# Designing an antibody against a putative restriction endonuclease domain

The target is a bacterial putative restriction endonuclease domain-containing protein.

Target sequence: MSTPPKTFITPEQYLEHERKAEYKSEYYHGEVFAMSGVSRKHDLIAAQLHLLVGQHLRGKKCRWHTADMRVLVAPSGLYTYPDLSATCEEPQYADAHVDTLINPTLIVEITSPS

Starting antibody Fv, with heavy (HC) and light (LC) chains each numbered sequentially: VH: QVQLQQSDAELVKPGASVKISCKASGYTFTDYLIHWAKQKPEQGLEWIGYISPYDGITKYNEKFKGKATLTADKSSSTAYMQLNSLTSEDSAVYFCKRGDLIHWGQGTTLTVSS VL: DIQMTQSPASLSVSVGETVTITCRASENVRNILAWYQQKQGKSPQLLVYAADSLADGVPSRFSGSGSGTQYSLKINSLQSEDFGSYYCQHNTRRSTTFGGGTRLEIK

Modelled complex:
Amino acid sequence: MSTPPKTFITPEQYLEHERKAEYKSEYYHGEVFAMSGVSRKHDLIAAQLHLLVGQHLRGKKCRWHTADMRVLVAPSGLYTYPDLSATCEEPQYADAHVDTLINPTLIVEITSPS
Amino acid sequence: QVQLQQSDAELVKPGASVKISCKASGYTFTDYLIHWAKQKPEQGLEWIGYISPYDGITKYNEKFKGKATLTADKSSSTAYMQLNSLTSEDSAVYFCKRGDLIHWGQGTTLTVSS
Amino acid sequence: DIQMTQSPASLSVSVGETVTITCRASENVRNILAWYQQKQGKSPQLLVYAADSLADGVPSRFSGSGSGTQYSLKINSLQSEDFGSYYCQHNTRRSTTFGGGTRLEIK
Repeated sequence: MSTPPKTFITPEQYLEHERKAEYKSEYYHGEVFAMSGVSRKHDLIAAQLHLLVGQHLRGKKCRWHTADMRVLVAPSGLYTYPDLSATCEEPQYADAHVDTLINPTLIVEITSPS
Repeated sequence: QVQLQQSDAELVKPGASVKISCKASGYTFTDYLIHWAKQKPEQGLEWIGYISPYDGITKYNEKFKGKATLTADKSSSTAYMQLNSLTSEDSAVYFCKRGDLIHWGQGTTLTVSS
Repeated sequence: DIQMTQSPASLSVSVGETVTITCRASENVRNILAWYQQKQGKSPQLLVYAADSLADGVPSRFSGSGSGTQYSLKINSLQSEDFGSYYCQHNTRRSTTFGGGTRLEIK
């Protein structure tokens, strides 16, 4: 019998809540973080990113995803929604829900200058 | 039982440095971030930054860059915060907290006095 | 940089009254908002997370609500042990921000 904390301490607890949440959030080392909203400039850059990456990957054994795909960044243990993620191998997922990619080949985040 | 035990109160002179420790027990130290916060007497809480003990990655509140340095020692399950060039404005209670919203150290009182 | 404006700054009330404390964010914080209670000389203790989820062991007289930029903590039938300071908190991977605090005092 498990008595897990109610504050999303494990990745499994985070994923369970995240699937029902109104807003996307990130999980990193036991903590849930808010994600920023997307500006018009960010959205336009993301569209160009997908066009260019899609042109490069067309005809290869790769699939790529928008910011709606949840991804585990395995080395750090970060669960997030990258602006683009891709896998060029057989996709692997965190569990039977098939909604959290764990073996991306490529992750791209669009950032602003500090 | 998860526990964060902080080092004892410090009385130091202006211009000195101090290193406050936060010893973690009852969990896998590298699974969670350690945050640090400052609270002056009769004042609110102010976030200093966090460290990931897993890989040493840090994030700082801009106000504390150059003032605070966060480190972690995996072998002793201890996080540290060093404060440099101390002034009376640094006199406060300093807390460590685990990145799960729940577990806080007991606080370390720092008094900077000539 | 997200700013958290908490009100009131202090409040003097009697046992048995109902209290509402508010936290206003400078932008949509997407329900990633926690409430803490801190008694004098002690560490903060979590009351509410994710805007409206009650932490384990917290009495049901406490409740959180709100969305977007406006969030509230409500304490029904205030008890003597409820006096102290209250803080809201929001976090992103870039920063954690606390509200300015509300000191709840016995009348």

All structures and outcomes here are computer predictions, with nothing measured in the lab.

## 1. LC Arg30

LC Arg30 rests against target Tyr23 and hydrogen-bonds to the Met35 backbone. Is arginine 30 to tyrosine tolerated without loss of predicted affinity?

Result: No, predicted affinity falls. Tyrosine touches target Tyr23, Met35 and Ser36 and bonds to the Gly37 backbone instead, while LC Tyr49 leaves target Phe8. Flexible arginine may suit this loop better than a ring. The starting design remains the template, the best so far.

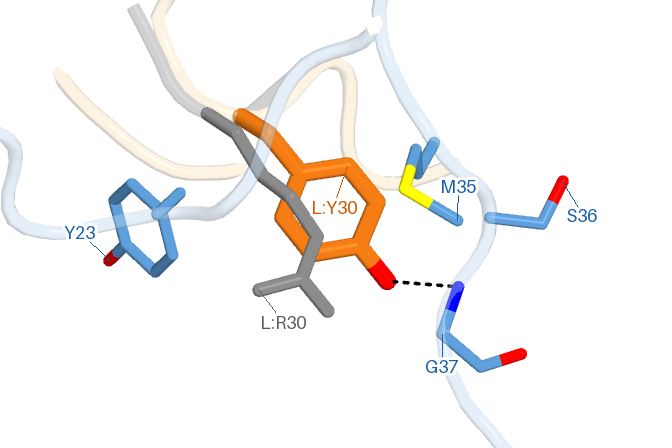
LC arginine 30 (gray) to tyrosine (orange), with target Tyr23, Met35, Ser36 and Gly37 (blue). Only one of the repeated predictions is pictured each time, with dashes for its possible hydrogen bonds; the text counts only contacts that most of the models share.

## 2. HC Ile57 and Leu101

HC Ile57 grazes target Tyr28, and HC Leu101 makes no lasting contact. Good or bad for predicted binding: isoleucine 57 to aspartate with leucine 101 to glycine?

Result: Good, and this mutant becomes the template. HC Asp57 hydrogen-bonds to target Tyr28, while HC Gly101 still has no stable contact. The new bond is a plausible cause, but the two mutations cannot be separated here.

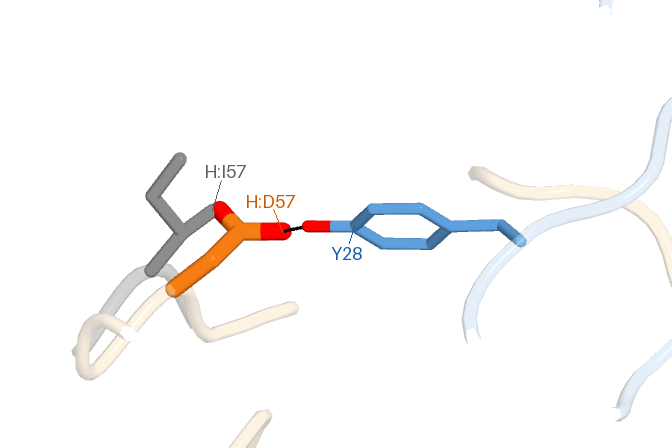
HC isoleucine 57 to aspartate, with target Tyr28.

## 3. LC Asn91

LC Asn91 hydrogen-bonds to target Glu31 and the Val32 backbone, touches Phe33 and pairs backbones with Ala34. Is asparagine 91 to lysine expected to hurt binding?

Result: No, it is predicted to help, and it joins the template. Lysine gives up the bond to target Val32 but forms a salt bridge with Glu31, keeping the Phe33 and Ala34 contacts. Pairing opposite charges probably explains the gain.

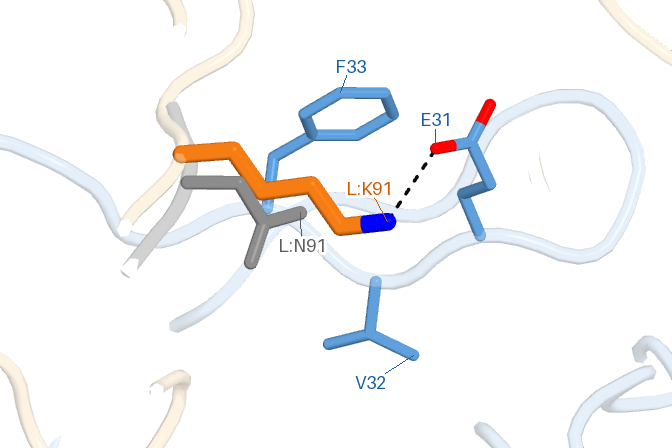
LC asparagine 91 to lysine, with target Glu31, Val32 and Phe33.

## 4. LC Arg93

LC Arg93 lies against target Glu26, Phe33 and Leu78, forming salt bridges with Glu26 and Glu109. What does arginine 93 to lysine do to predicted binding?

Result: It weakens it, so arginine stays. Lysine touches target Tyr28, Phe33 and Leu78 but makes neither salt bridge. Positive charge alone seems insufficient without arginine's reach and broad guanidinium group.

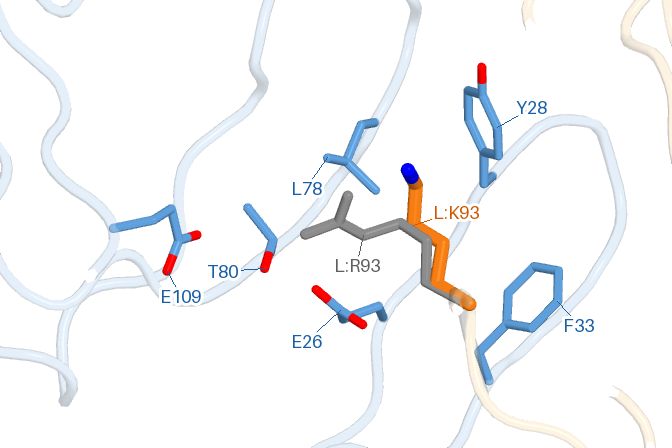
LC arginine 93 to lysine, with target Glu26, Tyr28, Phe33, Leu78 and Glu109.

## 5. LC Thr92

LC Thr92 sits against target Ala34. Does threonine 92 to serine make the modelled binder stickier?

Result: No, it is predicted to be less sticky, and the template stands. Serine still touches target Ala34, so the contacts do not explain the loss. Threonine's branched side chain may help shape the loop.

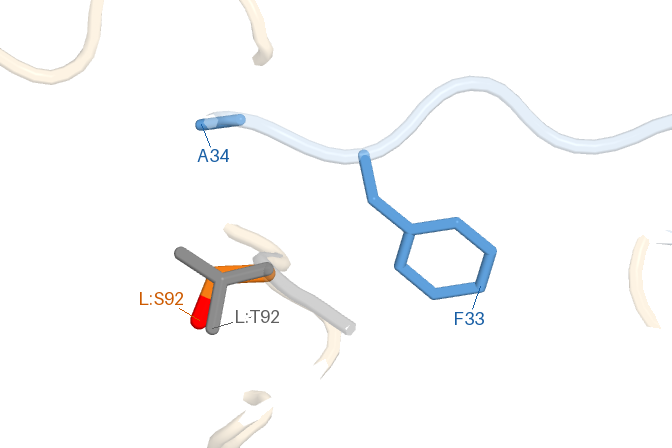
LC threonine 92 to serine, with target Phe33 and Ala34.

## 6. HC Gly99 and LC Ile32

HC Gly99 brushes target Glu31, and LC Ile32 covers target Val32, Phe33 and Ala34. Does a mutant with glycine 99 to tyrosine and isoleucine 32 to arginine lose predicted affinity?

Result: Yes, heavily, and both mutations are dropped. The complex cannot be modelled reliably, so the new contacts are unknown. Tyrosine may crowd the interface, or arginine may put charge on a hydrophobic patch.

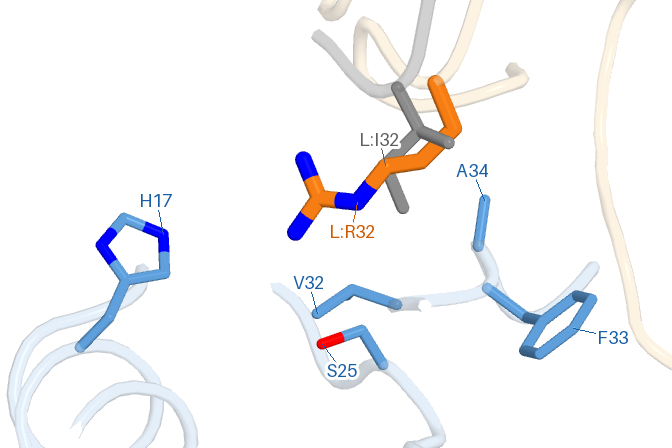
LC isoleucine 32 to arginine, with target Val32, Phe33 and Ala34.

## 7. HC Tyr54

HC Tyr54 leans on target His29. Is tyrosine 54 to phenylalanine tolerated without loss of predicted affinity?

Result: Yes, predicted affinity is about the same, and the template keeps tyrosine. Phenylalanine retains target His29 and adds Ser76, while LC Asp56 gains a salt bridge with target Lys6. The hydroxyl appears dispensable.

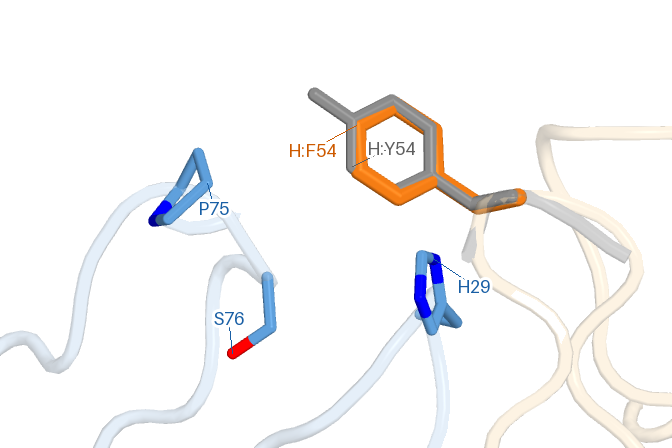
HC tyrosine 54 to phenylalanine, with target His29, Pro75 and Ser76.

## 8. HC Asp57

HC Asp57 hydrogen-bonds to target Tyr28. Good or bad for predicted binding: aspartate 57 to tryptophan?

Result: Bad, so aspartate stays. Tryptophan hardly reaches target Tyr28, and HC Tyr50 also loses contact with that ring. A small polar partner seems to serve better here than hydrophobic bulk.

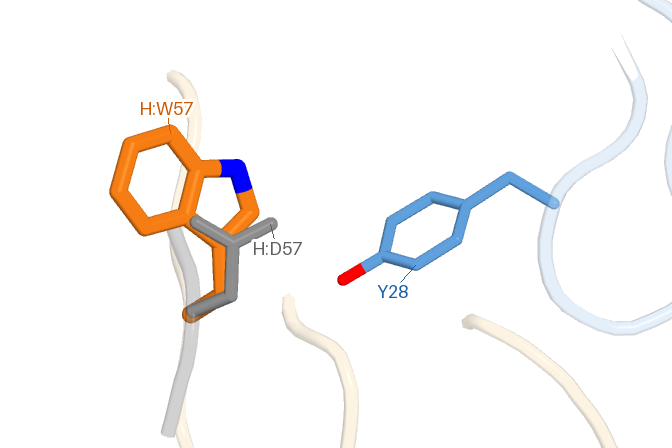
HC aspartate 57 to tryptophan, with target Tyr28.

## 9. HC Ile102

HC Ile102 presses against target Pro5 and Thr7. Is isoleucine 102 to alanine expected to hurt binding?

Result: No, predicted binding improves, and alanine enters the template. It only skims target Thr7, and LC Asn28 loses a hydrogen bond to target Tyr23. These losses do not explain the gain, though a smaller residue may ease crowding near the target's N-terminal loop.

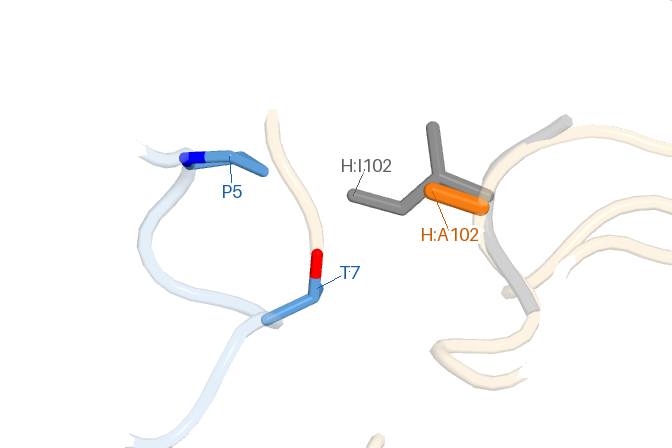
HC isoleucine 102 to alanine, with target Pro5 and Thr7.

## 10. HC Asp31 and LC Tyr49

HC Asp31 lightly touches target Phe8 and His29, and the framework residue LC Tyr49 lies against target Lys6 and Thr7. What do aspartate 31 to leucine and tyrosine 49 to isoleucine together do to predicted binding?

Result: They weaken it, and neither is kept. HC Leu31 remains marginal, while LC Ile49 holds target Thr7 but loses Lys6. Losing the broad aromatic ring may be the cost, although either mutation could be responsible.

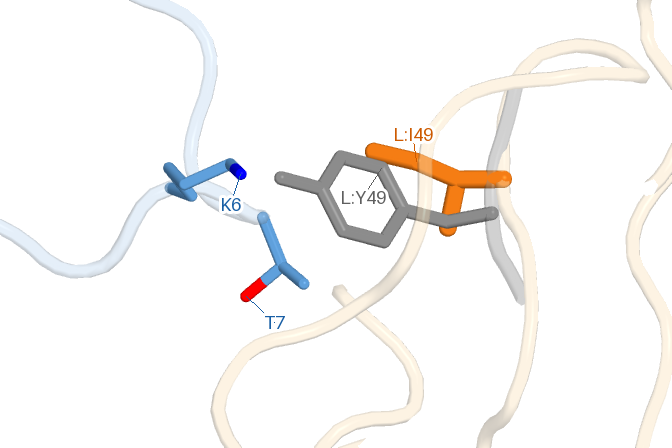
LC tyrosine 49 to isoleucine, with target Lys6 and Thr7.

## 11. HC Asp100 and LC Thr92

HC Asp100 touches and hydrogen-bonds to target Thr7, and LC Thr92 meets target Ala34. Does combining aspartate 100 to glycine with threonine 92 to tyrosine make the modelled binder stickier?

Result: No, it is predicted to be far less sticky, and the template stands. HC Gly100 loses the hydrogen bond. LC Tyr92 adds target Met35 and bonds to Ser36, but LC Ile32 leaves target Val32 and Phe33, and LC Arg93 no longer packs against target Glu26. The missing bond, the disturbed neighbours or both may be to blame.

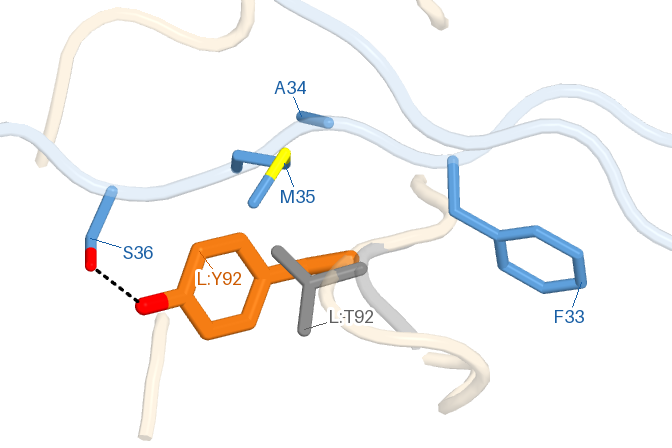
LC threonine 92 to tyrosine, with target Phe33, Ala34, Met35 and Ser36.

## 12. LC Arg30

In the current template, LC Arg30 touches target Tyr23 and bonds to the backbones of Lys24 and Met35. Does the arginine 30 to tyrosine mutant lose predicted affinity in this setting?

Result: Yes, by a large margin, so arginine stays. Tyrosine makes the same contacts as in mutant 1, and LC Ile32 loses target Val32 and Phe33. Giving up two backbone bonds and that packing may explain the steeper drop.

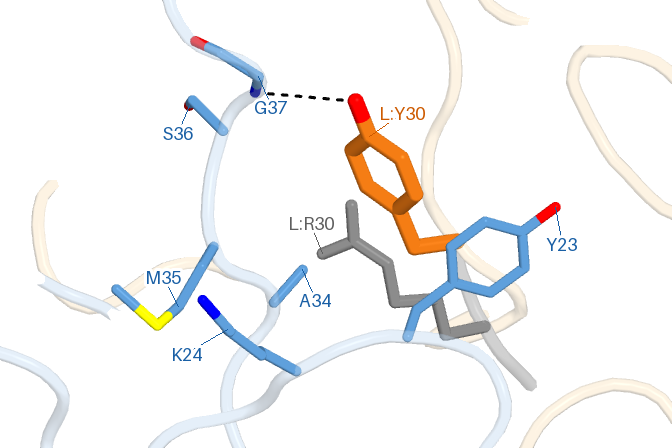
LC arginine 30 to tyrosine, with target Tyr23, Lys24, Met35, Ser36 and Gly37.

## 13. HC Leu33

HC Leu33 nestles against target Tyr28 and His29. Is leucine 33 to arginine tolerated without loss of predicted affinity?

Result: No, predicted affinity drops, and leucine is retained. Arginine touches target Tyr28 and Phe33 and forms a salt bridge with Glu31, but the antibody shifts. HC Tyr32, Tyr50 and Ser52 lose their contacts with target Phe8, Tyr28 and His29, respectively. The new contacts apparently cannot repay the lost fit.

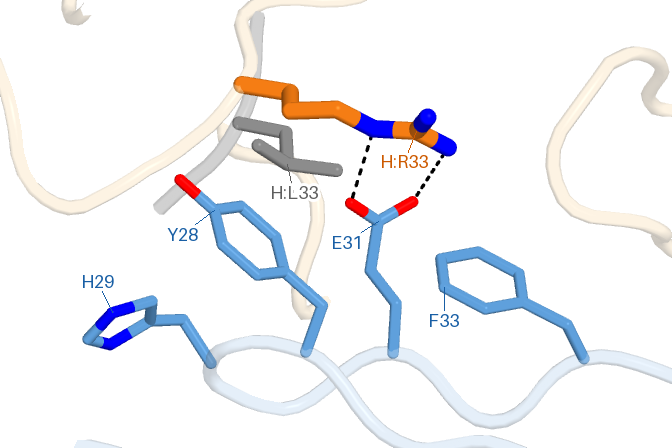
HC leucine 33 to arginine, with target Tyr28, His29, Glu31 and Phe33.

## 14. HC Tyr54 and Asp57

HC Tyr54 contacts target His29, and HC Asp57 bonds to target Tyr28. Good or bad for predicted binding: tyrosine 54 to phenylalanine with aspartate 57 to asparagine?

Result: Bad, and the template is unchanged. Both contacts survive, so they offer no explanation, though LC Arg30 trades its bond to target Met35 for other partners. Phenylalanine alone is neutral in an earlier template, which points tentatively to the loss of aspartate's charge.

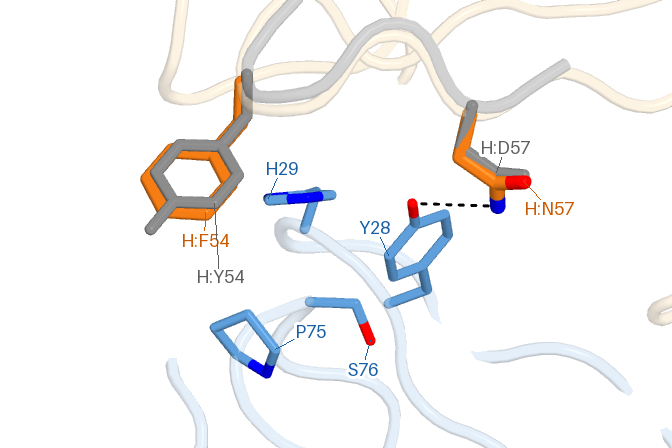
HC tyrosine 54 to phenylalanine and aspartate 57 to asparagine, with target Tyr28 and His29.

## 15. HC Leu33

HC Leu33 packs against target Tyr28 and His29. Is leucine 33 to glycine expected to hurt binding?

Result: Yes, predicted binding suffers greatly, so leucine stays. Glycine makes no lasting contact, and the antibody shifts, losing the same neighbouring contacts as with arginine. Leucine probably seats the heavy chain against these two rings.

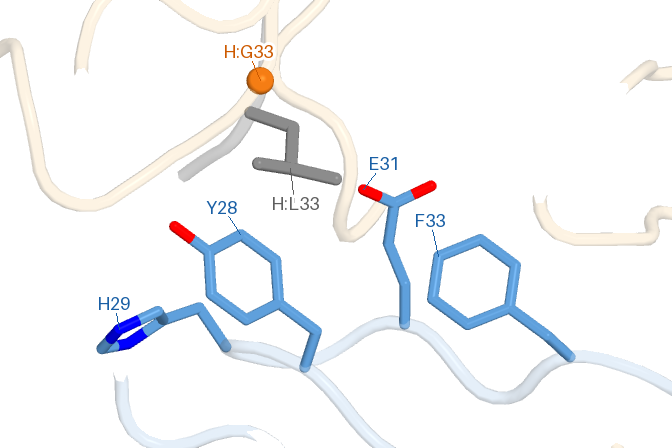
HC leucine 33 to glycine, with target Tyr28, His29, Glu31 and Phe33.

## The best design

Mutant 9 is the best overall, carrying HC Asp57, Gly101 and Ala102 with LC Lys91. Its interface is modelled confidently, and it is predicted to bind far better than the starting design.

Final sequence: VH: QVQLQQSDAELVKPGASVKISCKASGYTFTDYLIHWAKQKPEQGLEWIGYISPYDGDTKYNEKFKGKATLTADKSSSTAYMQLNSLTSEDSAVYFCKRGDGAHWGQGTTLTVSS VL: DIQMTQSPASLSVSVGETVTITCRASENVRNILAWYQQKQGKSPQLLVYAADSLADGVPSRFSGSGSGTQYSLKINSLQSEDFGSYYCQHKTRRSTTFGGGTRLEIK

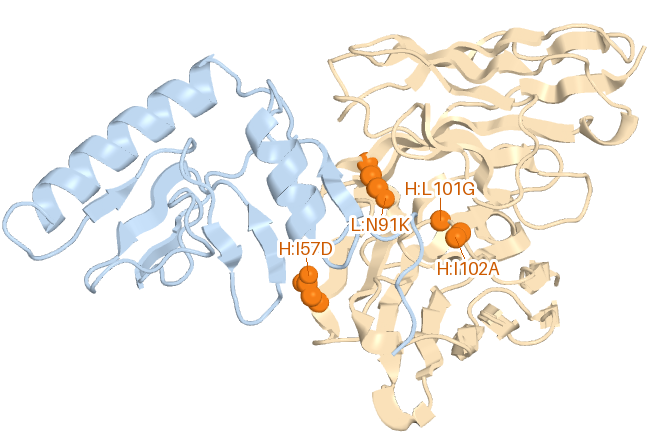
The final complex, with the target pale blue, the binder pale orange and the mutated side chains as orange spheres.

## What this target wants

The predictions favor positive side chains matched to the target's glutamates: LC Lys91 for Glu31, which HC His35 also bonds to, and LC Arg93 for Glu26. LC Ile32 and Thr92 sit along target Val32 to Ala34, while LC Arg30 holds the nearby loop backbones.

Around target Tyr28 and His29, they favor hydrophobic HC Leu33, aromatic rings at HC 50 and 54, and hydrogen bonds from HC Ser52 and Asp57. Near the target's N-terminus, the best design uses LC Tyr49, HC Tyr32 and HC Asp100 for contact, with a small residue at HC 102.

The predictions argue against tyrosine at LC 30, serine at LC 92, lysine at LC 93, tryptophan at HC 57, and arginine or glycine at HC 33. They also disfavor new contacts that come at the cost of the neighbours' fit.